# Mutating a minibinder against a MoaD/ThiS family protein

The starting design is a 93-residue helical minibinder that lays its second and third helices across the strands and loops of its target, a MoaD/ThiS family protein from a prokaryotic dsDNA virus.

Target sequence: MANTRTIRWLAGGGFVDKEVTSLTVAQLRAELEISSNADIAVNGTNVADTHELTDGSVVAAVQNNKSGGCQ

Starting design: SPELEESKRELLELLRELVDVMGPNAPILRRLYVNIARENSERYSVRNLIEVVEIFAEFARDAVRGDPERRRRLRALERRIRRAIRRARRRLQ

This is the structural model for those sequences.
Amino acid sequence: MANTRTIRWLAGGGFVDKEVTSLTVAQLRAELEISSNADIAVNGTNVADTHELTDGSVVAAVQNNKSGGCQ
Amino acid sequence: SPELEESKRELLELLRELVDVMGPNAPILRRLYVNIARENSERYSVRNLIEVVEIFAEFARDAVRGDPERRRRLRALERRIRRAIRRARRRLQ
């Protein structure tokens, strides 16, 4: 029943293979505790939270440097 | 090691060129490159930078489809990347 997939996740200092249960970027933000301030790149493209994840997806969280007022 | 530091500089320059060849369709990757370059000597090993360059090259190949000029630039850049990676791997042994 464990529906998992492996993504190539950019952890500081490089990419690592990470097994996740998330189906979408929205779920991934919760699973990996990614800030709502960060934009998510999947396979080199900024994507919406509804974007579906697949095995081998290359994922990075890129901090948004516009305003510090986000809570 | 001065040789490994040279390889870091080479790999970072090649990474920038990969982002440049992708053009305006990769603004998030340009932001990512800036973050990586800011932290290079502190957080990224030569081995990690090789991996990052290889992944960005995959993105660049997709990004230049349909643009013959960018495809030509990418092919030239890929030859330089392969040479730099071979050199860096020798230095890691």

Helix 2 sits over the target's Leu10, Val62 and the stretch from Asp39 to Asn46, with binder Arg31 forming a salt bridge to Asp39. Helix 3 runs past the target's Gly13, Phe15 and Val58. All structures and binding changes here come from a computational model assessing predicted interfaces, and none is measured.

## L32F

Leu32, on binder helix 2, packs against the target's Leu10 and Val62. The model estimates that L32F greatly diminishes binding. No reliable bound arrangement emerges, so there are no new contacts to inspect, but a rigid aromatic ring may be too bulky for this spot.

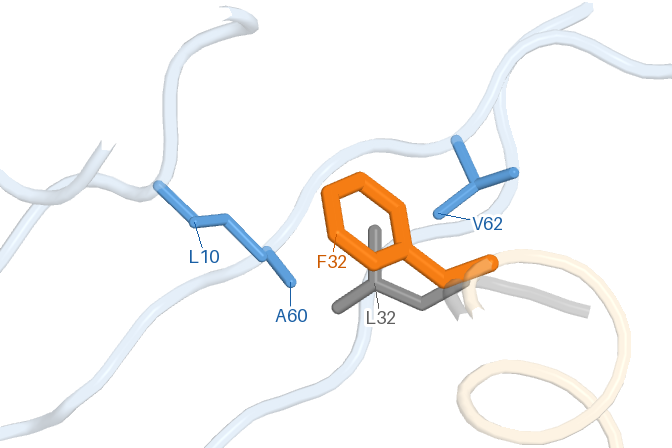
L32F near target Leu10, Ala60 and Val62, with the old side chain gray, the new one orange and the target's residues blue. Dashes in these pictures mark polar contacts in a single prediction; some don't hold up in repeat predictions, and the text doesn't count them.

## A63R

Ala63, on binder helix 3, makes no consistent contact with the target. With A63R, recognition is predicted to improve. The arginine hydrogen-bonds to the backbone of target Gly44 and to Thr45, probably because it can span a gap that a methyl group cannot. A63R is carried forward.

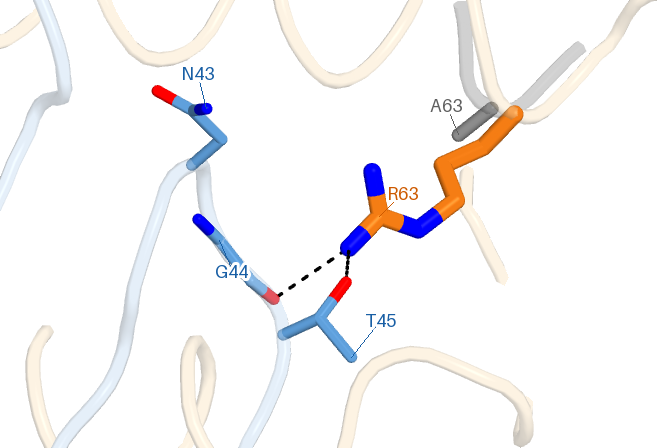
A63R beside target Asn43, Gly44 and Thr45.

## R63Q

R63Q replaces the arginine that now bonds to target Gly44 and Thr45. This variant is expected to bind less tightly than the best design so far. Glutamine only grazes Gly44 and makes neither hydrogen bond, which suggests that a polar side chain also needs enough reach. Arg63 stays.

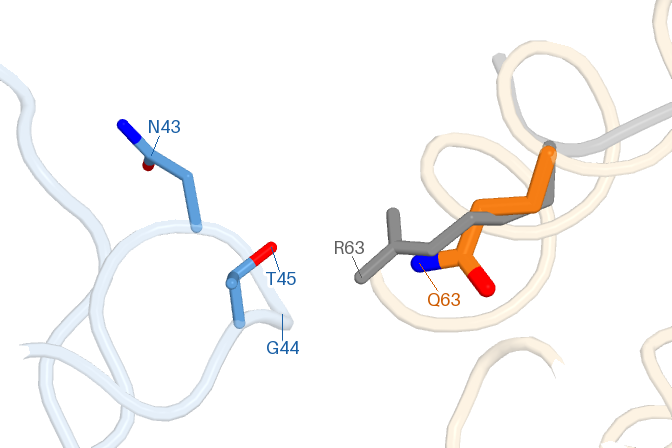
R63Q with the target's Asn43, Gly44 and Thr45.

## L32T

Back on helix 2, L32T changes the leucine resting on target Leu10 and Val62. Introducing it lowers predicted affinity. Threonine hardly reaches either partner, and being shorter and more polar, it likely leaves this hydrophobic patch poorly covered. Leucine, which appears to suit the space better than either replacement, is kept.

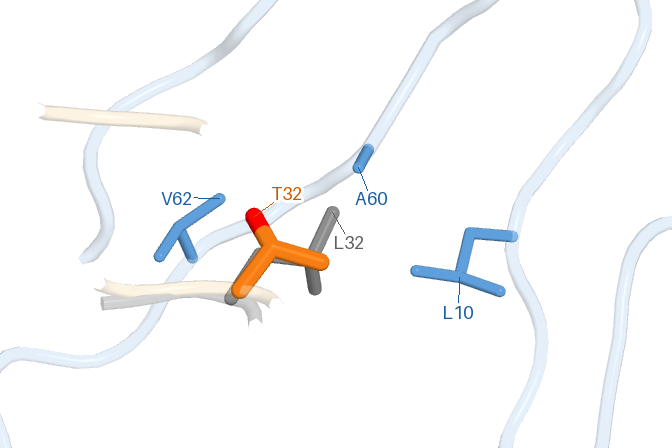
L32T facing target Leu10, Ala60 and Val62.

## I28N

Ile28, on binder helix 2, nestles among the target's Asp39, Ala41, Thr45, Asn46 and Val62. The I28N variant's computed binding falls far below that of the best design so far. The model cannot place it on the target with confidence. Asparagine is not much smaller, but its amide is presumably a poor substitute for hydrocarbon in such an enclosed site.

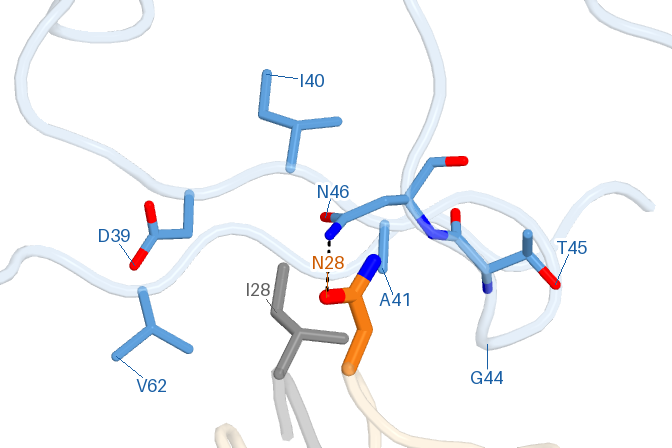
I28N among target Asp39, Ile40, Ala41, Gly44, Thr45, Asn46 and Val62.

## N35Q

Asn35, further along helix 2, only brushes the target's Val62, Gln63 and Asn65. The model estimates that N35Q boosts binding. Glutamine hydrogen-bonds to the backbone of target Ala61 and Gln63, so one extra methylene seems to bring the same amide group within range. N35Q joins A63R in the best design so far.

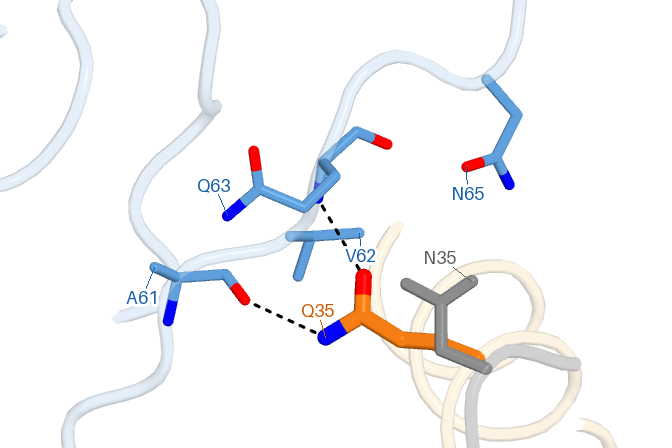
N35Q alongside target Ala61, Val62, Gln63 and Asn65.

## R38S

Arg38, on binder helix 2, hydrogen-bonds to target Asn65. If R38S is made, predicted recognition stays about the same. Serine has no lasting contact with the target, so the lost bond was probably worth little, as is common where water competes for both partners. The mutation is not adopted.

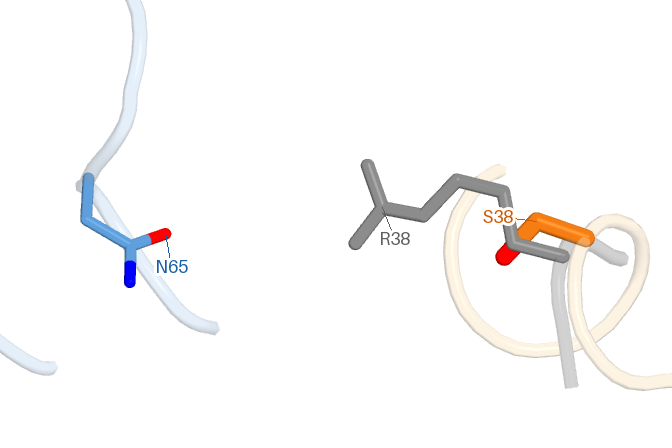
R38S and the target's Asn65.

## F59D

Phe59, on binder helix 3, lies against the target's Asn43, Gly44 and Val58. The F59D variant is predicted to bind far less tightly than the best design so far. It yields no trustworthy docked structure. A likely reason is that aspartate removes the nonpolar cover from Val58 and puts a charge where shedding water is costly.

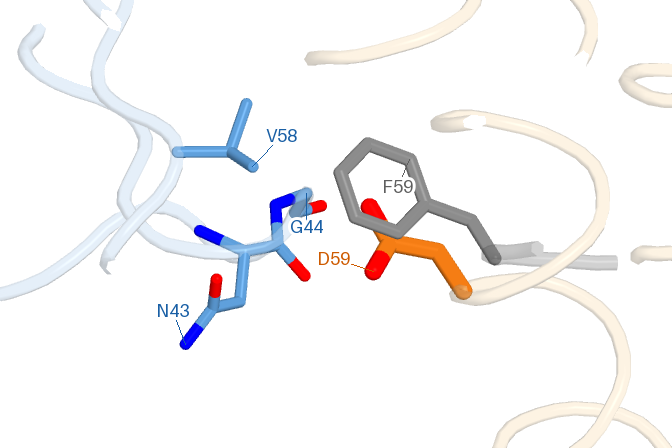
F59D next to target Asn43, Gly44 and Val58.

## V52D

Val52, also on helix 3, packs against target Phe15. Introducing V52D decreases the modelled affinity. Aspartate still sits against Phe15, so the contact pattern alone does not explain the drop. Presumably a carboxylate is a worse neighbor for that ring than valine's methyl groups are, and Val52 is retained.

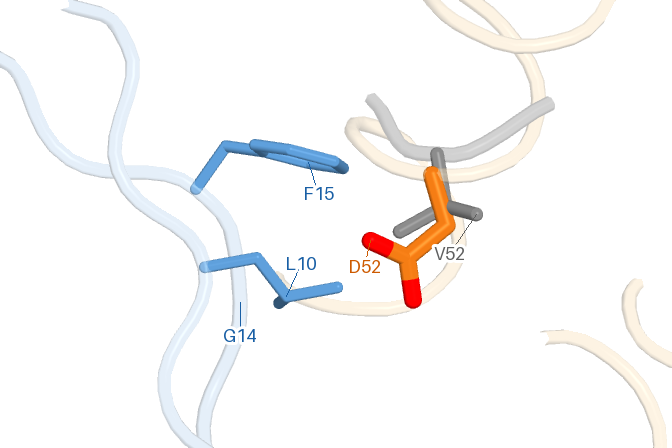
V52D near target Leu10, Gly14 and Phe15.

## Q35T

Q35T swaps out the binder glutamine that bonds to the backbone of target Ala61 and Gln63. Its predicted binding underperforms the best design so far. Threonine holds no stable contact there. Like the original asparagine, it can form hydrogen bonds but looks too short to make these ones, so Gln35 remains.

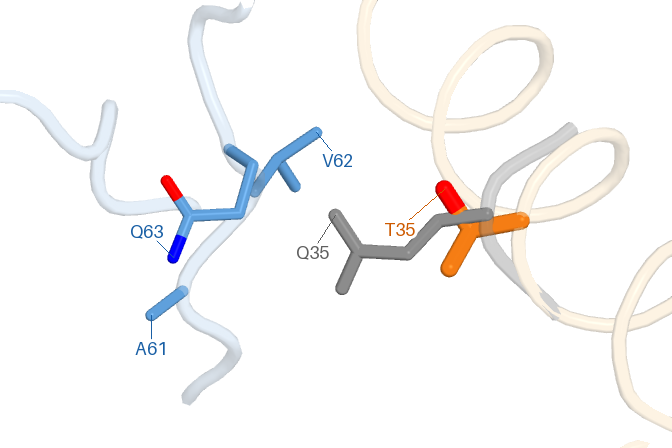
Q35T opposite target Ala61, Val62 and Gln63.

## I28S

In the best design so far, binder Ile28 contacts the target's Ala41, Thr45, Asn46 and Val62. The model estimates that I28S sharply reduces binding. As with asparagine, it finds no convincing way to seat the binder. Serine is both small and polar, and probably leaves the site underfilled.

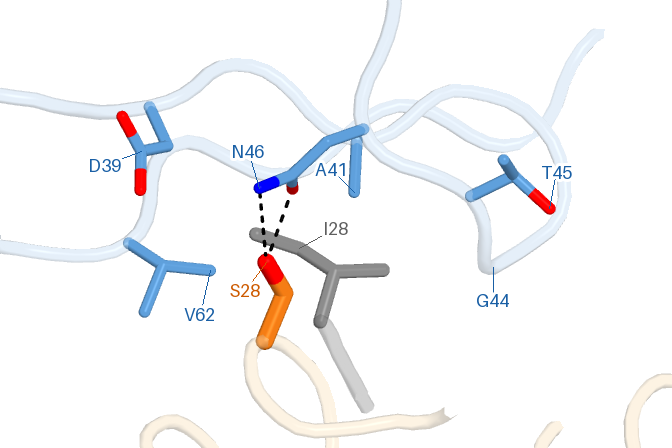
I28S surrounded by target Asp39, Ala41, Gly44, Thr45, Asn46 and Val62.

## E51S

Glu51, on binder helix 3, by now makes only glancing contact with target Phe15. With E51S, recognition is expected to remain essentially unaltered. Serine skims Phe15 in much the same way, suggesting that neither length nor charge matters much at this edge position. Glu51 is left in place.

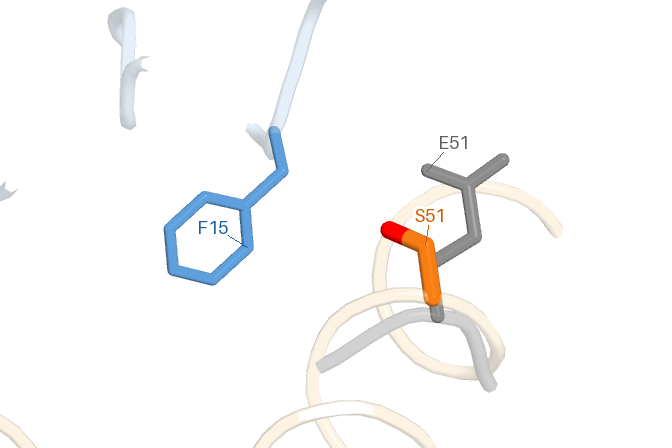
E51S beside the target's Phe15.

## R63Y

R63Y again replaces the binder arginine that hydrogen-bonds to target Gly44 and Thr45. This variant is predicted to bind about as tightly as the best design so far. Tyrosine keeps the bond to the Gly44 backbone, though not the one to Thr45. Taken with alanine and glutamine, this suggests that reaching Gly44 matters more than positive charge. Arg63 is kept.

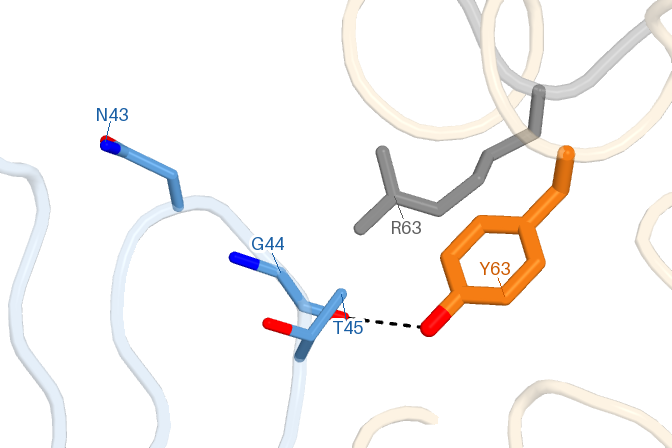
R63Y by target Asn43, Gly44 and Thr45.

## F59L

F59L changes the helix 3 phenylalanine that packs on target Asn43, Gly44 and Val58. Introducing it increases predicted affinity. Leucine keeps Asn43 and Val58 but gives up Gly44, while binder Ile55 regains a contact with Val58 that it had at the start. Unlike aspartate, leucine is nonpolar, and its smaller size may let the helix settle more comfortably. F59L is carried forward.

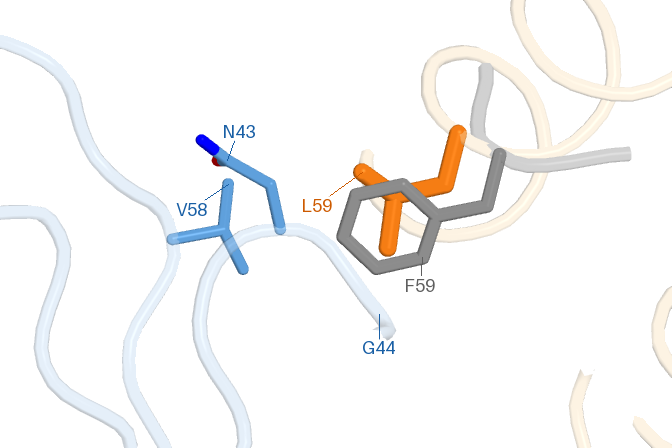
F59L against target Asn43, Gly44 and Val58.

## I28W

With Leu59 in place, binder Ile28 touches the target's Asp39, Ala41, Thr45, Asn46 and Val62. The I28W variant's modelled binding falls well short of the best design so far, by a large margin. Tryptophan retains only the Asn46 contact. Its ring system is probably too big to enter the site, so shape seems to count here as well as hydrophobicity.

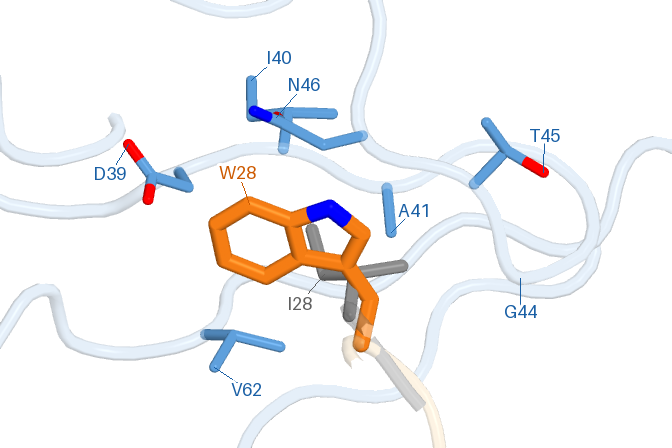
I28W with target Asp39, Ile40, Ala41, Gly44, Thr45, Asn46 and Val62.

## R43K

The binder's Arg43, in the loop between helices 2 and 3, lightly touches target Gly12 and Gly13. The model estimates that R43K leaves binding roughly unchanged. Lysine packs against Gly12, and one long, positively charged side chain apparently serves as well as the other. The mutation is not taken up.

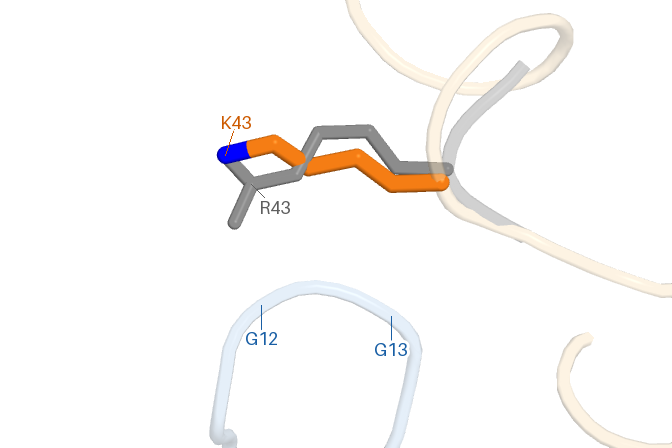
R43K near the target's Gly12 and Gly13.

## I28N with Gln35 and Leu59 present

I28N is now made in a binder that has since acquired N35Q/F59L, with Ile28 packed against target Asp39, Ala41, Thr45, Asn46 and Val62. Recognition is predicted to deteriorate severely. This time a bound structure does emerge, in which asparagine packs against and hydrogen-bonds to Asn46 but loses the other partners. Binder Phe56 picks up target Phe15, while binder Leu32 slips off Val62. The new hydrogen bond apparently cannot make up for the lost packing, and Ile28 stays.

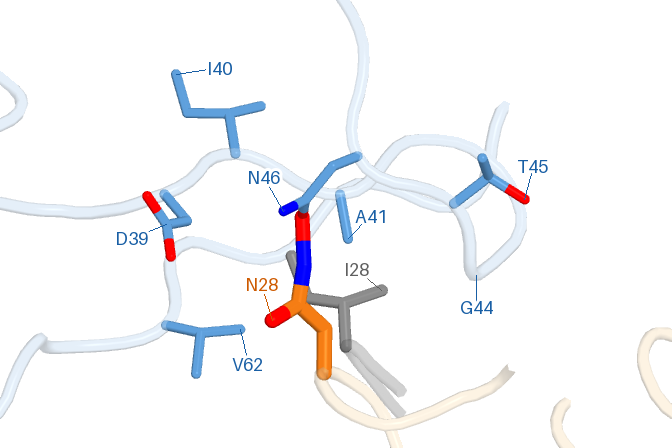
I28N in the updated binder, with target Asp39, Ile40, Ala41, Gly44, Thr45, Asn46 and Val62.

## What this target wants from a binder

The best design overall is N35Q/F59L/A63R. It has a confidently modelled interface and is predicted to bind far better than the starting design.

Final design: SPELEESKRELLELLRELVDVMGPNAPILRRLYVQIARENSERYSVRNLIEVVEIFAELARDRVRGDPERRRRLRALERRIRRAIRRARRRLQ

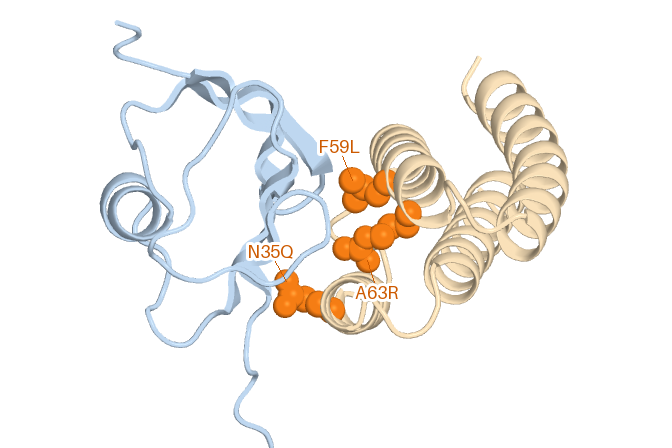
The whole final complex, with the target pale blue, the binder pale orange and the side chains that differ from the start as orange spheres.

The predictions favor an interface built on medium-sized aliphatic side chains. On the binder, that means Ile28 in the site around target Ala41 and Val62, Leu32 against Leu10, Ala60 and Val62, Val52 on Phe15, and Leu59 on Asn43 and Val58. Position 28 looks especially demanding, since every replacement tried causes a large predicted loss.

Around that core, they favor side chains long enough to hydrogen-bond to the target's backbone: glutamine at binder position 35 for Ala61 and Gln63, and arginine or tyrosine at position 63 for Gly44. Binder positions 38, 43 and 51 tolerate the substitutions tried.

The final model also has salt bridges from binder Arg31 to target Asp39 and from binder Glu58 to target Arg8, with binder Tyr44, Asn48 and Ile55 lining the target's Gly13 to Phe15 stretch and Leu29 touching target Gly44. None of these binder residues is mutated here, so their importance is untested.

The predictions argue against bulky aromatics or small polar residues at binder positions 28 and 32, aspartate at 52 or 59, and side chains at 35 or 63 that stop short of the target's backbone.